The target is bacterial CDP-paratose 2-epimerase.

Target sequence: MHEYYNEIVVPEKIQTVFEFFNTPENLQELMPSFMSFKLLTPGKLETKEGAVFDYIVKVFGIPNRWTTYITDYDPPYSFADIQLKGPNSYWHHVHTFKEVDNGTLVSDHIHYILPFGLIGKLGKAVVMGPLINSLFNHRSKVIKDKFGSV

Starting nanobody, numbered sequentially along the chain: EVQVVESGGGLVQPGGSLRLSCAASGFSVPFSDLLVAWYRQAPGNQHERVAIILPLGETRYRDSVKGRFTISRDNAKNTGYLQMNSLKSEDTAVYYCATIPLYYDLGTDKYMYWGQGTQVTVSS

Modelled complex:
Amino acid sequence: MHEYYNEIVVPEKIQTVFEFFNTPENLQELMPSFMSFKLLTPGKLETKEGAVFDYIVKVFGIPNRWTTYITDYDPPYSFADIQLKGPNSYWHHVHTFKEVDNGTLVSDHIHYILPFGLIGKLGKAVVMGPLINSLFNHRSKVIKDKFGSV
Amino acid sequence: EVQVVESGGGLVQPGGSLRLSCAASGFSVPFSDLLVAWYRQAPGNQHERVAIILPLGETRYRDSVKGRFTISRDNAKNTGYLQMNSLKSEDTAVYYCATIPLYYDLGTDKYMYWGQGTQVTVSS
């Protein structure tokens, strides 16, 4: 099992920051050029404990179905999601928002297990690790561009 | 076929205890790769999630049951549990076990499997 942790402070109120991440349509804005999201769940989405969302996630043009279940929902402080269907054997992502002296601390904590099989461990070392780093580096840049830097 | 079966409901006095069990079978994944949640529904109300336990053992509780209810799992027995202590009349409901399997090789149309429910009645 692998972990990824990232945090960034932005000079903005916690409610404003939480609302940005709590809006599924904004996820596409956070994607680097080699990825895209397409939300499949119809209608207006209500993020809450127990909500389920379906996506198509493309990585280098290769489509993957991704289904997410919201395990935690505590606005404006946190929410968490777990992969029910997708390319990983396990993916649980905790989003945390904390008021700090100069803005809002946005934290991401991911527990994941690569797909079962011969190339799972190699996929982490060669492909998945660098992809996750690239995703969150781009995510941090977009967040700083949108809300400012501290 | 997937089967989810609750047991352990019944009539109990206020302040009493019950332990609910949720036996799950027929999934293409091991029990350890299931989320196990307990929901309840009183007449005229919507379902509400009472507790959930994640595959790696993290737990979450509805505020109204924190400190009184404990969710657990025994992966060797393919069973989840809800220990309910200090029961109150407002805990009276049908309790449902919901299981949510991980992994891609399950059908995309059904991700939540419910039991038939077990009645819990708290009355003097």

All structures and shifts in binding described here are computed predictions, not experimental observations.

## Design 1: E58S

Changing E58 to serine in the binder's CDR2 is predicted to be tolerated. The glutamate hydrogen bonds to target H92, whereas the shorter serine makes no lasting contact, so that bond appears dispensable. The starting nanobody remains the reference, the best design so far, on which each new design is built and judged.

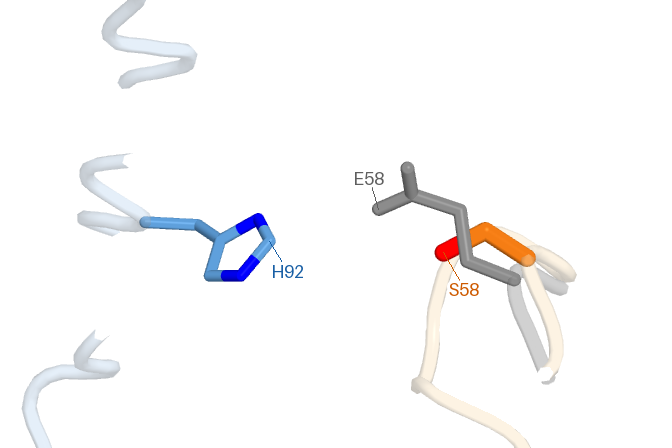
E58S is shown with the old side chain in gray, the new one in orange and target H92 in blue. Throughout, dashed lines are the polar contacts of just the one model drawn; the discussion ignores those that don't recur across predictions.

## Design 2: V29G, L34Q, G107D

V29G and L34Q in CDR1, with G107D in CDR3, leave predicted binding about the same. None of these positions steadily touches the target before or after, which probably explains their tolerance. The reference stands.

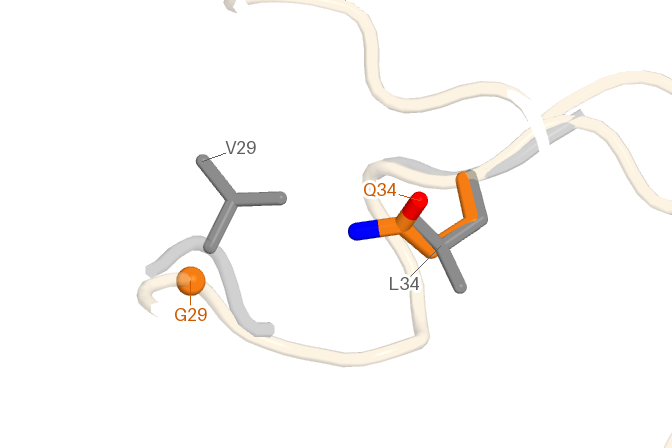
V29G and L34Q are shown, with no target residue near enough to draw.

## Design 3: L56T, R60K, L102G

Combining L56T and R60K in CDR2 with L102G in CDR3 is predicted to weaken binding, and the changes are dropped. In the reference, L56 lies against target M1 and Y90, R60 forms a salt bridge with target D72, and L102 covers target I82, L84 and Y90. The variant cannot be placed reliably on the target. Lost hydrophobic contact is a plausible cause, but no single change can be blamed.

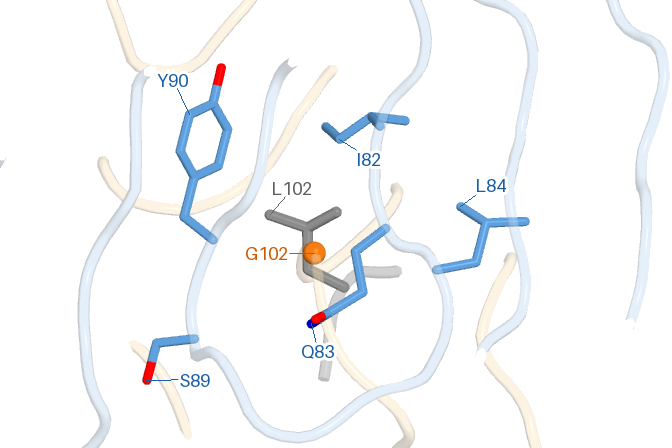
L102G is shown beside target I82, L84 and Y90.

## Design 4: R60T

R60T alone is predicted to strengthen binding. Threonine stays against target D72, replacing the salt bridge with a hydrogen bond. In CDR3, L106 gains contact with target R65 and K85, and Y111 with target Y69. A charge pair at D72 thus seems unnecessary, and the benefit may partly reflect how the rest of the binder settles. This design becomes the reference.

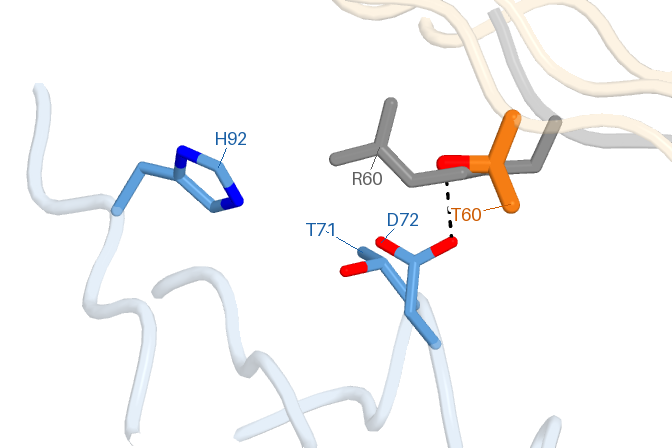
R60T is shown with target T71, D72 and H92.

## Design 5: Y104A, Y111A

The CDR3 pair Y104A and Y111A is predicted to be severely damaging. In the current reference, Y104 hydrogen bonds to target T67 and rests against T67 and L84, while Y111 spans target V52, Y69 and L84. Alanine's methyl group can hardly replace either ring, and no dependable bound structure emerges. The two losses cannot be separated, and both tyrosines stay.

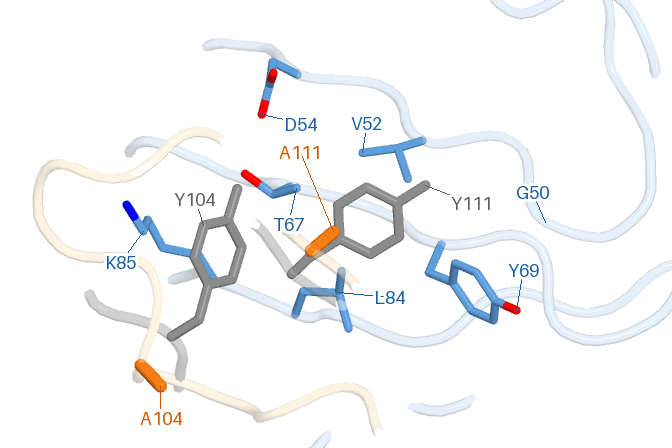
Y104A and Y111A are shown near target V52, T67, Y69 and L84.

## Design 6: L35Q, L54I, P101I

With L35Q, L54I and P101I, one change in each CDR, the nanobody is expected to be a much weaker binder. Beforehand, L35 contacts target Y69 and I82, L54 contacts target T71 and H92, and P101 grazes target L84. The new arrangement is uncertain. A polar amide on a hydrophobic patch, altered branching or the loss of proline's rigidity could each contribute. None is kept.

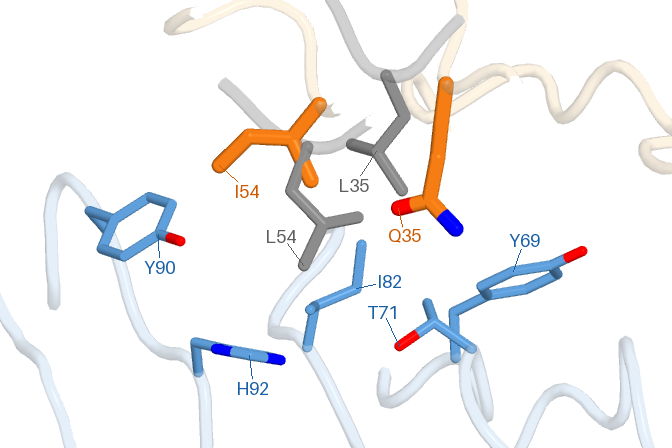
L35Q and L54I are shown with target Y69, T71, I82 and H92.

## Design 7: Y104F, L106P, T108D

Together, Y104F, L106P and T108D in CDR3 are predicted to weaken binding. Lacking the hydroxyl, F104 makes no bond to target T67 and lies instead by target G86, N88 and S89. Where L106 packed against target R65 and K85, P106 only brushes K85, as does D108. Binder Y103 also loses target S89, and binder Y111 loses target Y69, suggesting an unfavorable loop rearrangement. The reference is unchanged.

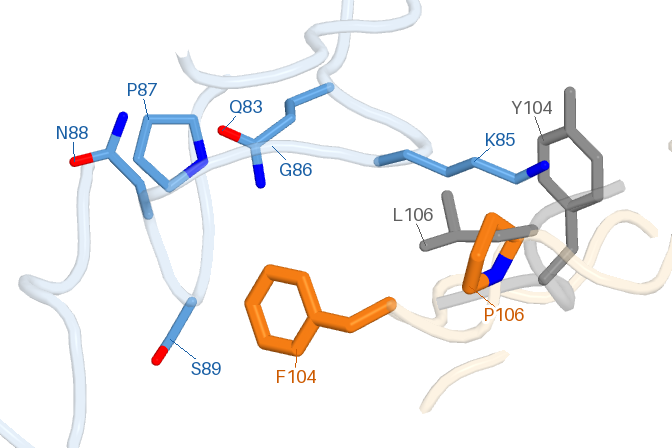
Y104F and L106P are shown near target K85, G86, N88 and S89, with the old binder overlaid on the new pose.

## Design 8: E58H, Y103N, Y104W

E58H in CDR2, with Y103N and Y104W in CDR3, is predicted to be advantageous. H58 packs against target H92 in place of the glutamate's hydrogen bond. N103 preserves the hydrogen bonds to the backbone of target L84 and S89, though not the packing on S89. W104 gives up target T67 and only skims L84 and K85, while binder L106 loses its contacts. These contacts, mostly losses, do not explain the gain. All three changes enter the reference.

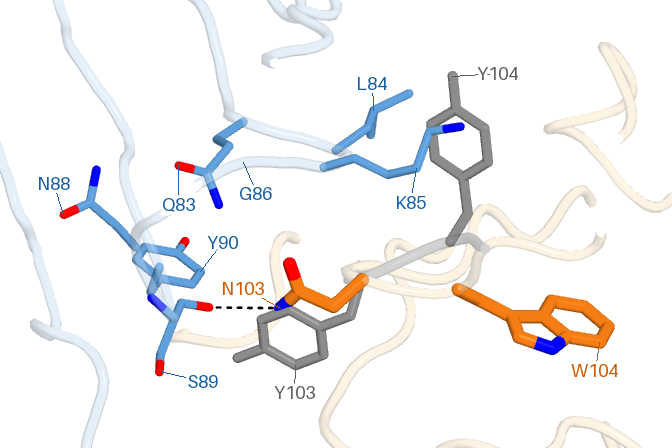
Y103N and Y104W are shown alongside target L84, K85 and S89.

## Design 9: L56Y, W104E

Adding L56Y and W104E is expected to give a stronger binder. Where L56 reached only target Y90, the larger tyrosine also reaches M1 and I113. E104 replaces tryptophan's glancing contacts with a hydrogen bond from its backbone to target K85. Broader packing, the new bond or both may account for the gain, and the pair is carried into the reference.

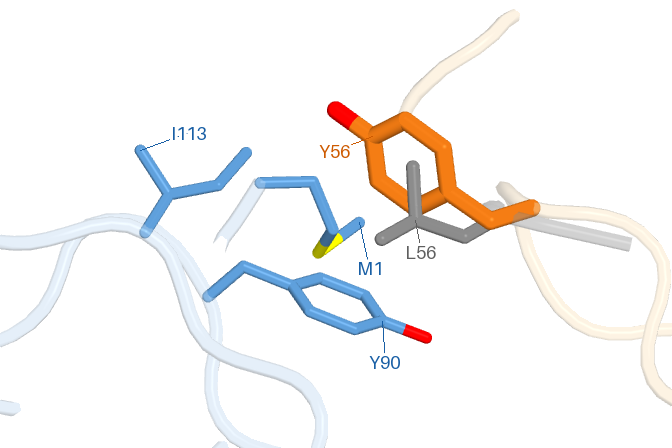
L56Y is shown with target M1, Y90 and I113.

## Design 10: Y56L, H58E, T60R

Restoring the starting CDR2 through Y56L, H58E and T60R is predicted to be damaging. L56 keeps only target Y90. E58 loses histidine's hydrogen bond to target D72 and most of its contact with H92, and binder L54 leaves target T71. R60 regains its salt bridge with target D72, apparently without compensating. The reference stays.

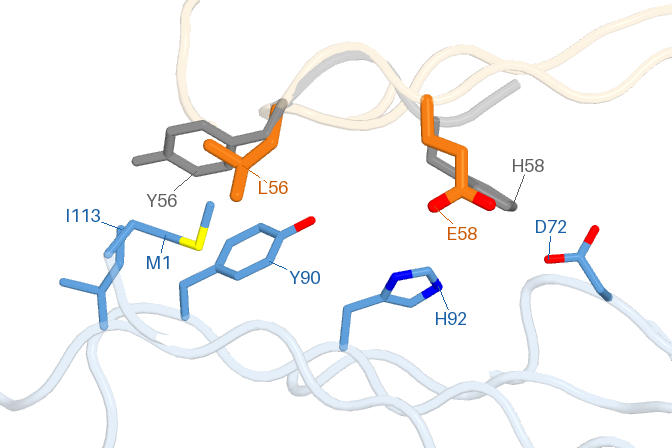
Y56L and H58E are shown among target M1, D72, Y90, H92 and I113.

## Design 11: N103S

The single change N103S is predicted to weaken binding sharply. Asparagine's hydrogen bonds to the backbone of target L84 and S89 disappear, leaving serine in faint contact with L84 and K85. The L84 bond joins two backbones, so the side chain probably helps position the loop, which asparagine and tyrosine both manage. Contacts shift elsewhere too, but new bonds from framework Y39 and R49 to target Y69 bring no rescue. N103 is retained.

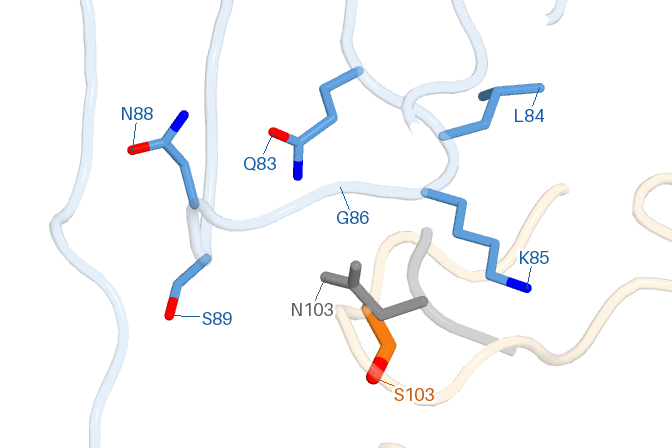
N103S is shown next to target L84, K85 and S89.

## Design 12: L54G, Y56F

A nanobody carrying L54G and Y56F in CDR2 is expected to be a far weaker binder. Glycine removes the side chain that meets target T71 and H92 and makes the backbone more flexible. Phenylalanine removes only a hydroxyl from the ring facing target M1, Y90 and I113. L54G is the likelier cause, although this design neither separates the two nor yields a trustworthy structure. Both are discarded.

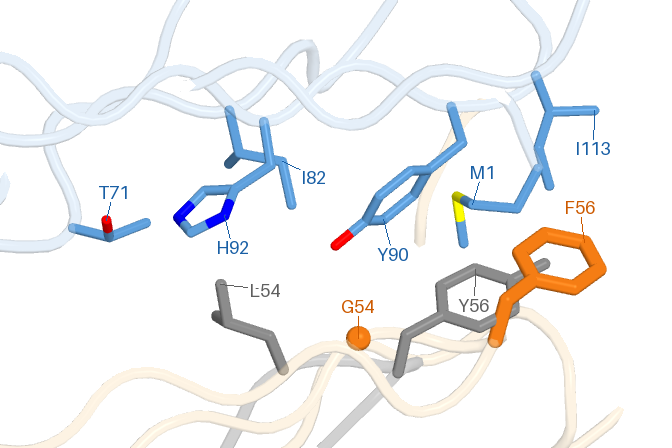
L54G and Y56F are shown with target M1, T71, Y90, H92 and I113.

## Design 13: L54V, H58W, E104D

L54V, H58W and E104D are predicted to be tolerated as a set. V54 exchanges target T71 and H92 for I82. W58 loses the hydrogen bond to target D72 but spreads over D72, A80, H92 and V94, and D104 keeps the backbone bond to target K85. Binder Y56 trades target I113 for hydrogen bonds to target H92 and H111. Gains and losses may cancel, and the reference holds.

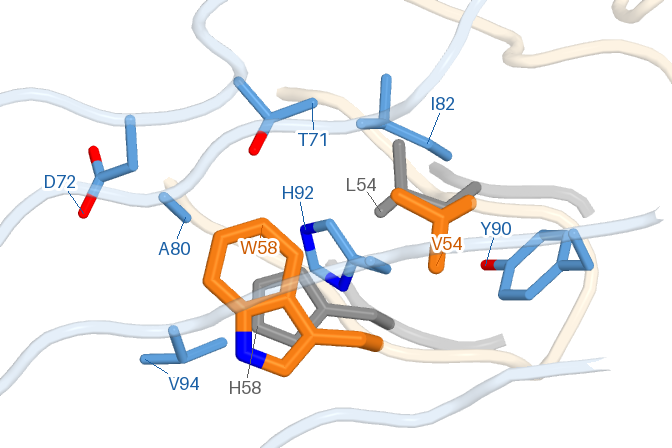
L54V and H58W are shown near target D72, A80, I82, H92 and V94.

## Design 14: M112L

Predicted binding is essentially unchanged by M112L in CDR3. Leucine loses methionine's contact with target Y69, while binder L54 slips from target T71 and binder H58 loses its bond to target D72. These interactions seem to contribute little here. The reference keeps M112.

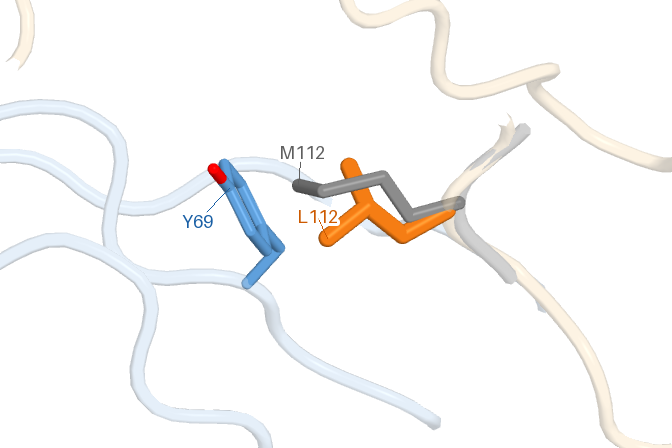
M112L is shown beside target Y69.

## Design 15: Y56F

On its own, Y56F is predicted to be neutral. Phenylalanine meets the same target residues, M1, Y90 and I113, suggesting that the ring matters more than the hydroxyl. This also points to L54G as the main source of damage in design 12. Y56 stays in the reference.

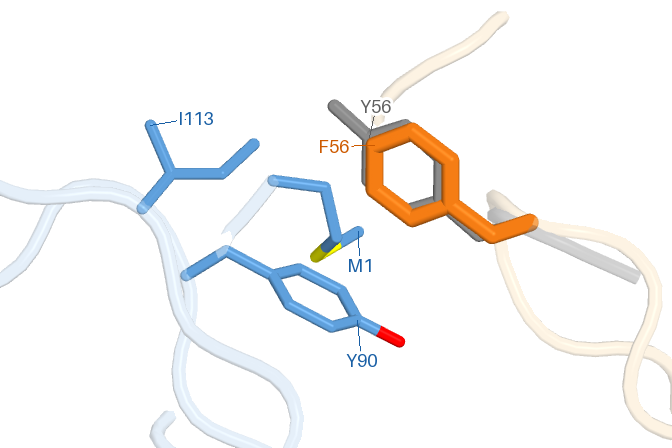
Y56F is shown against target M1, Y90 and I113.

## Design 16: I52L, H58N, T60Y

The CDR2 changes I52L, H58N and T60Y are predicted to be tolerated. L52 firms up a marginal contact with target T71, and N58 keeps target H92 but loses the bond to D72. Y60 lies on target T71 and D72, with its hydrogen bond now going to H92. Position 60 can therefore hold a large side chain, at least in this combination. The reference is retained.

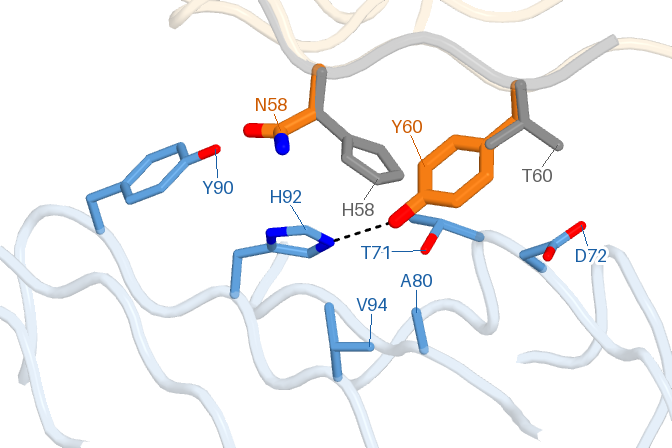
H58N and T60Y are shown with target T71, D72 and H92.

## Design 17: L102F

L102F in CDR3 is predicted to be highly damaging. Phenylalanine touches target I82, L84 and Y90 just as leucine does, but other contacts shift. Binder N103 switches a hydrogen bond from the backbone of target S89 to that of G86, binder L35 loses target I82, and binder M112 loses target Y69. Despite new contacts from binder R49 and L54, the bulkier ring probably disturbs a close fit. The change is rejected.

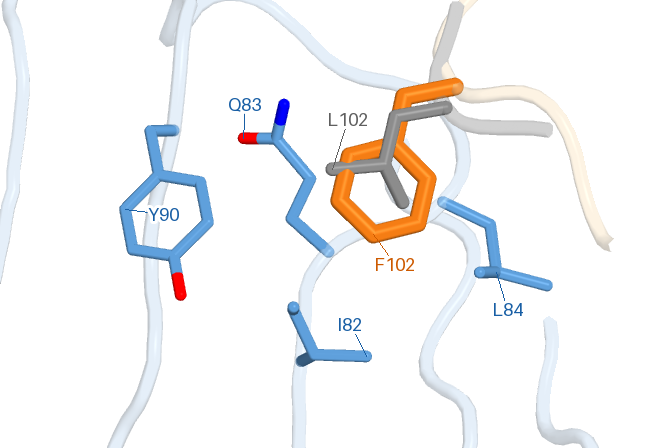
L102F is shown with target I82, Q83, L84 and Y90.

## What the predictions favor

Design 9 is the best overall and is expected to be a far stronger binder than the starting nanobody. It carries L56Y, E58H, R60T, Y103N and Y104E.

Final sequence: EVQVVESGGGLVQPGGSLRLSCAASGFSVPFSDLLVAWYRQAPGNQHERVAIILPYGHTTYRDSVKGRFTISRDNAKNTGYLQMNSLKSEDTAVYYCATIPLNEDLGTDKYMYWGQGTQVTVSS

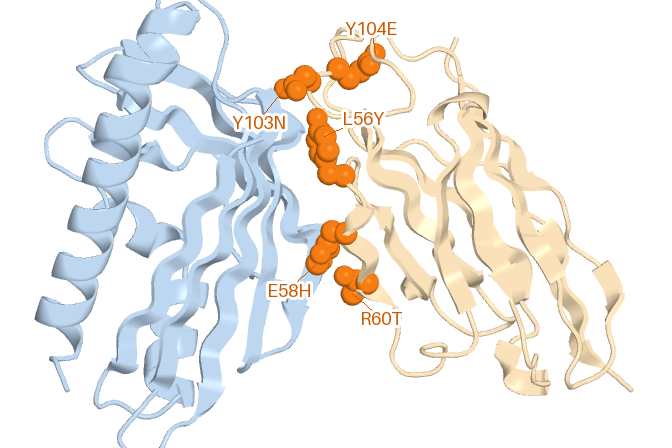
The final complex is shown with the target in pale blue, the binder in pale orange and the side chains that differ from the start as orange spheres.

The predictions favor hydrophobic coverage of the target's strand residues Y69, I82, L84 and Y90, supplied by binder L35, P55, I100, L102 and Y111. Leucine is the best residue tried at 102. Beside it, position 103 needs a residue, such as asparagine, that preserves the hydrogen bonds to the backbone of target L84 and S89. Framework R49 pairs with target E49, though its importance is untested.

In CDR2, the favored pattern is an aliphatic side chain at 54, an aromatic ring at 56 and a neutral hydrogen bonding residue at 60, where threonine outperforms arginine. Binder positions 58, 104 and 112 allow more variety.

The predictions argue against phenylalanine at 102, serine at 103 and glycine at 54, and against combinations that strip hydrophobic side chains from 35, 102 or 111.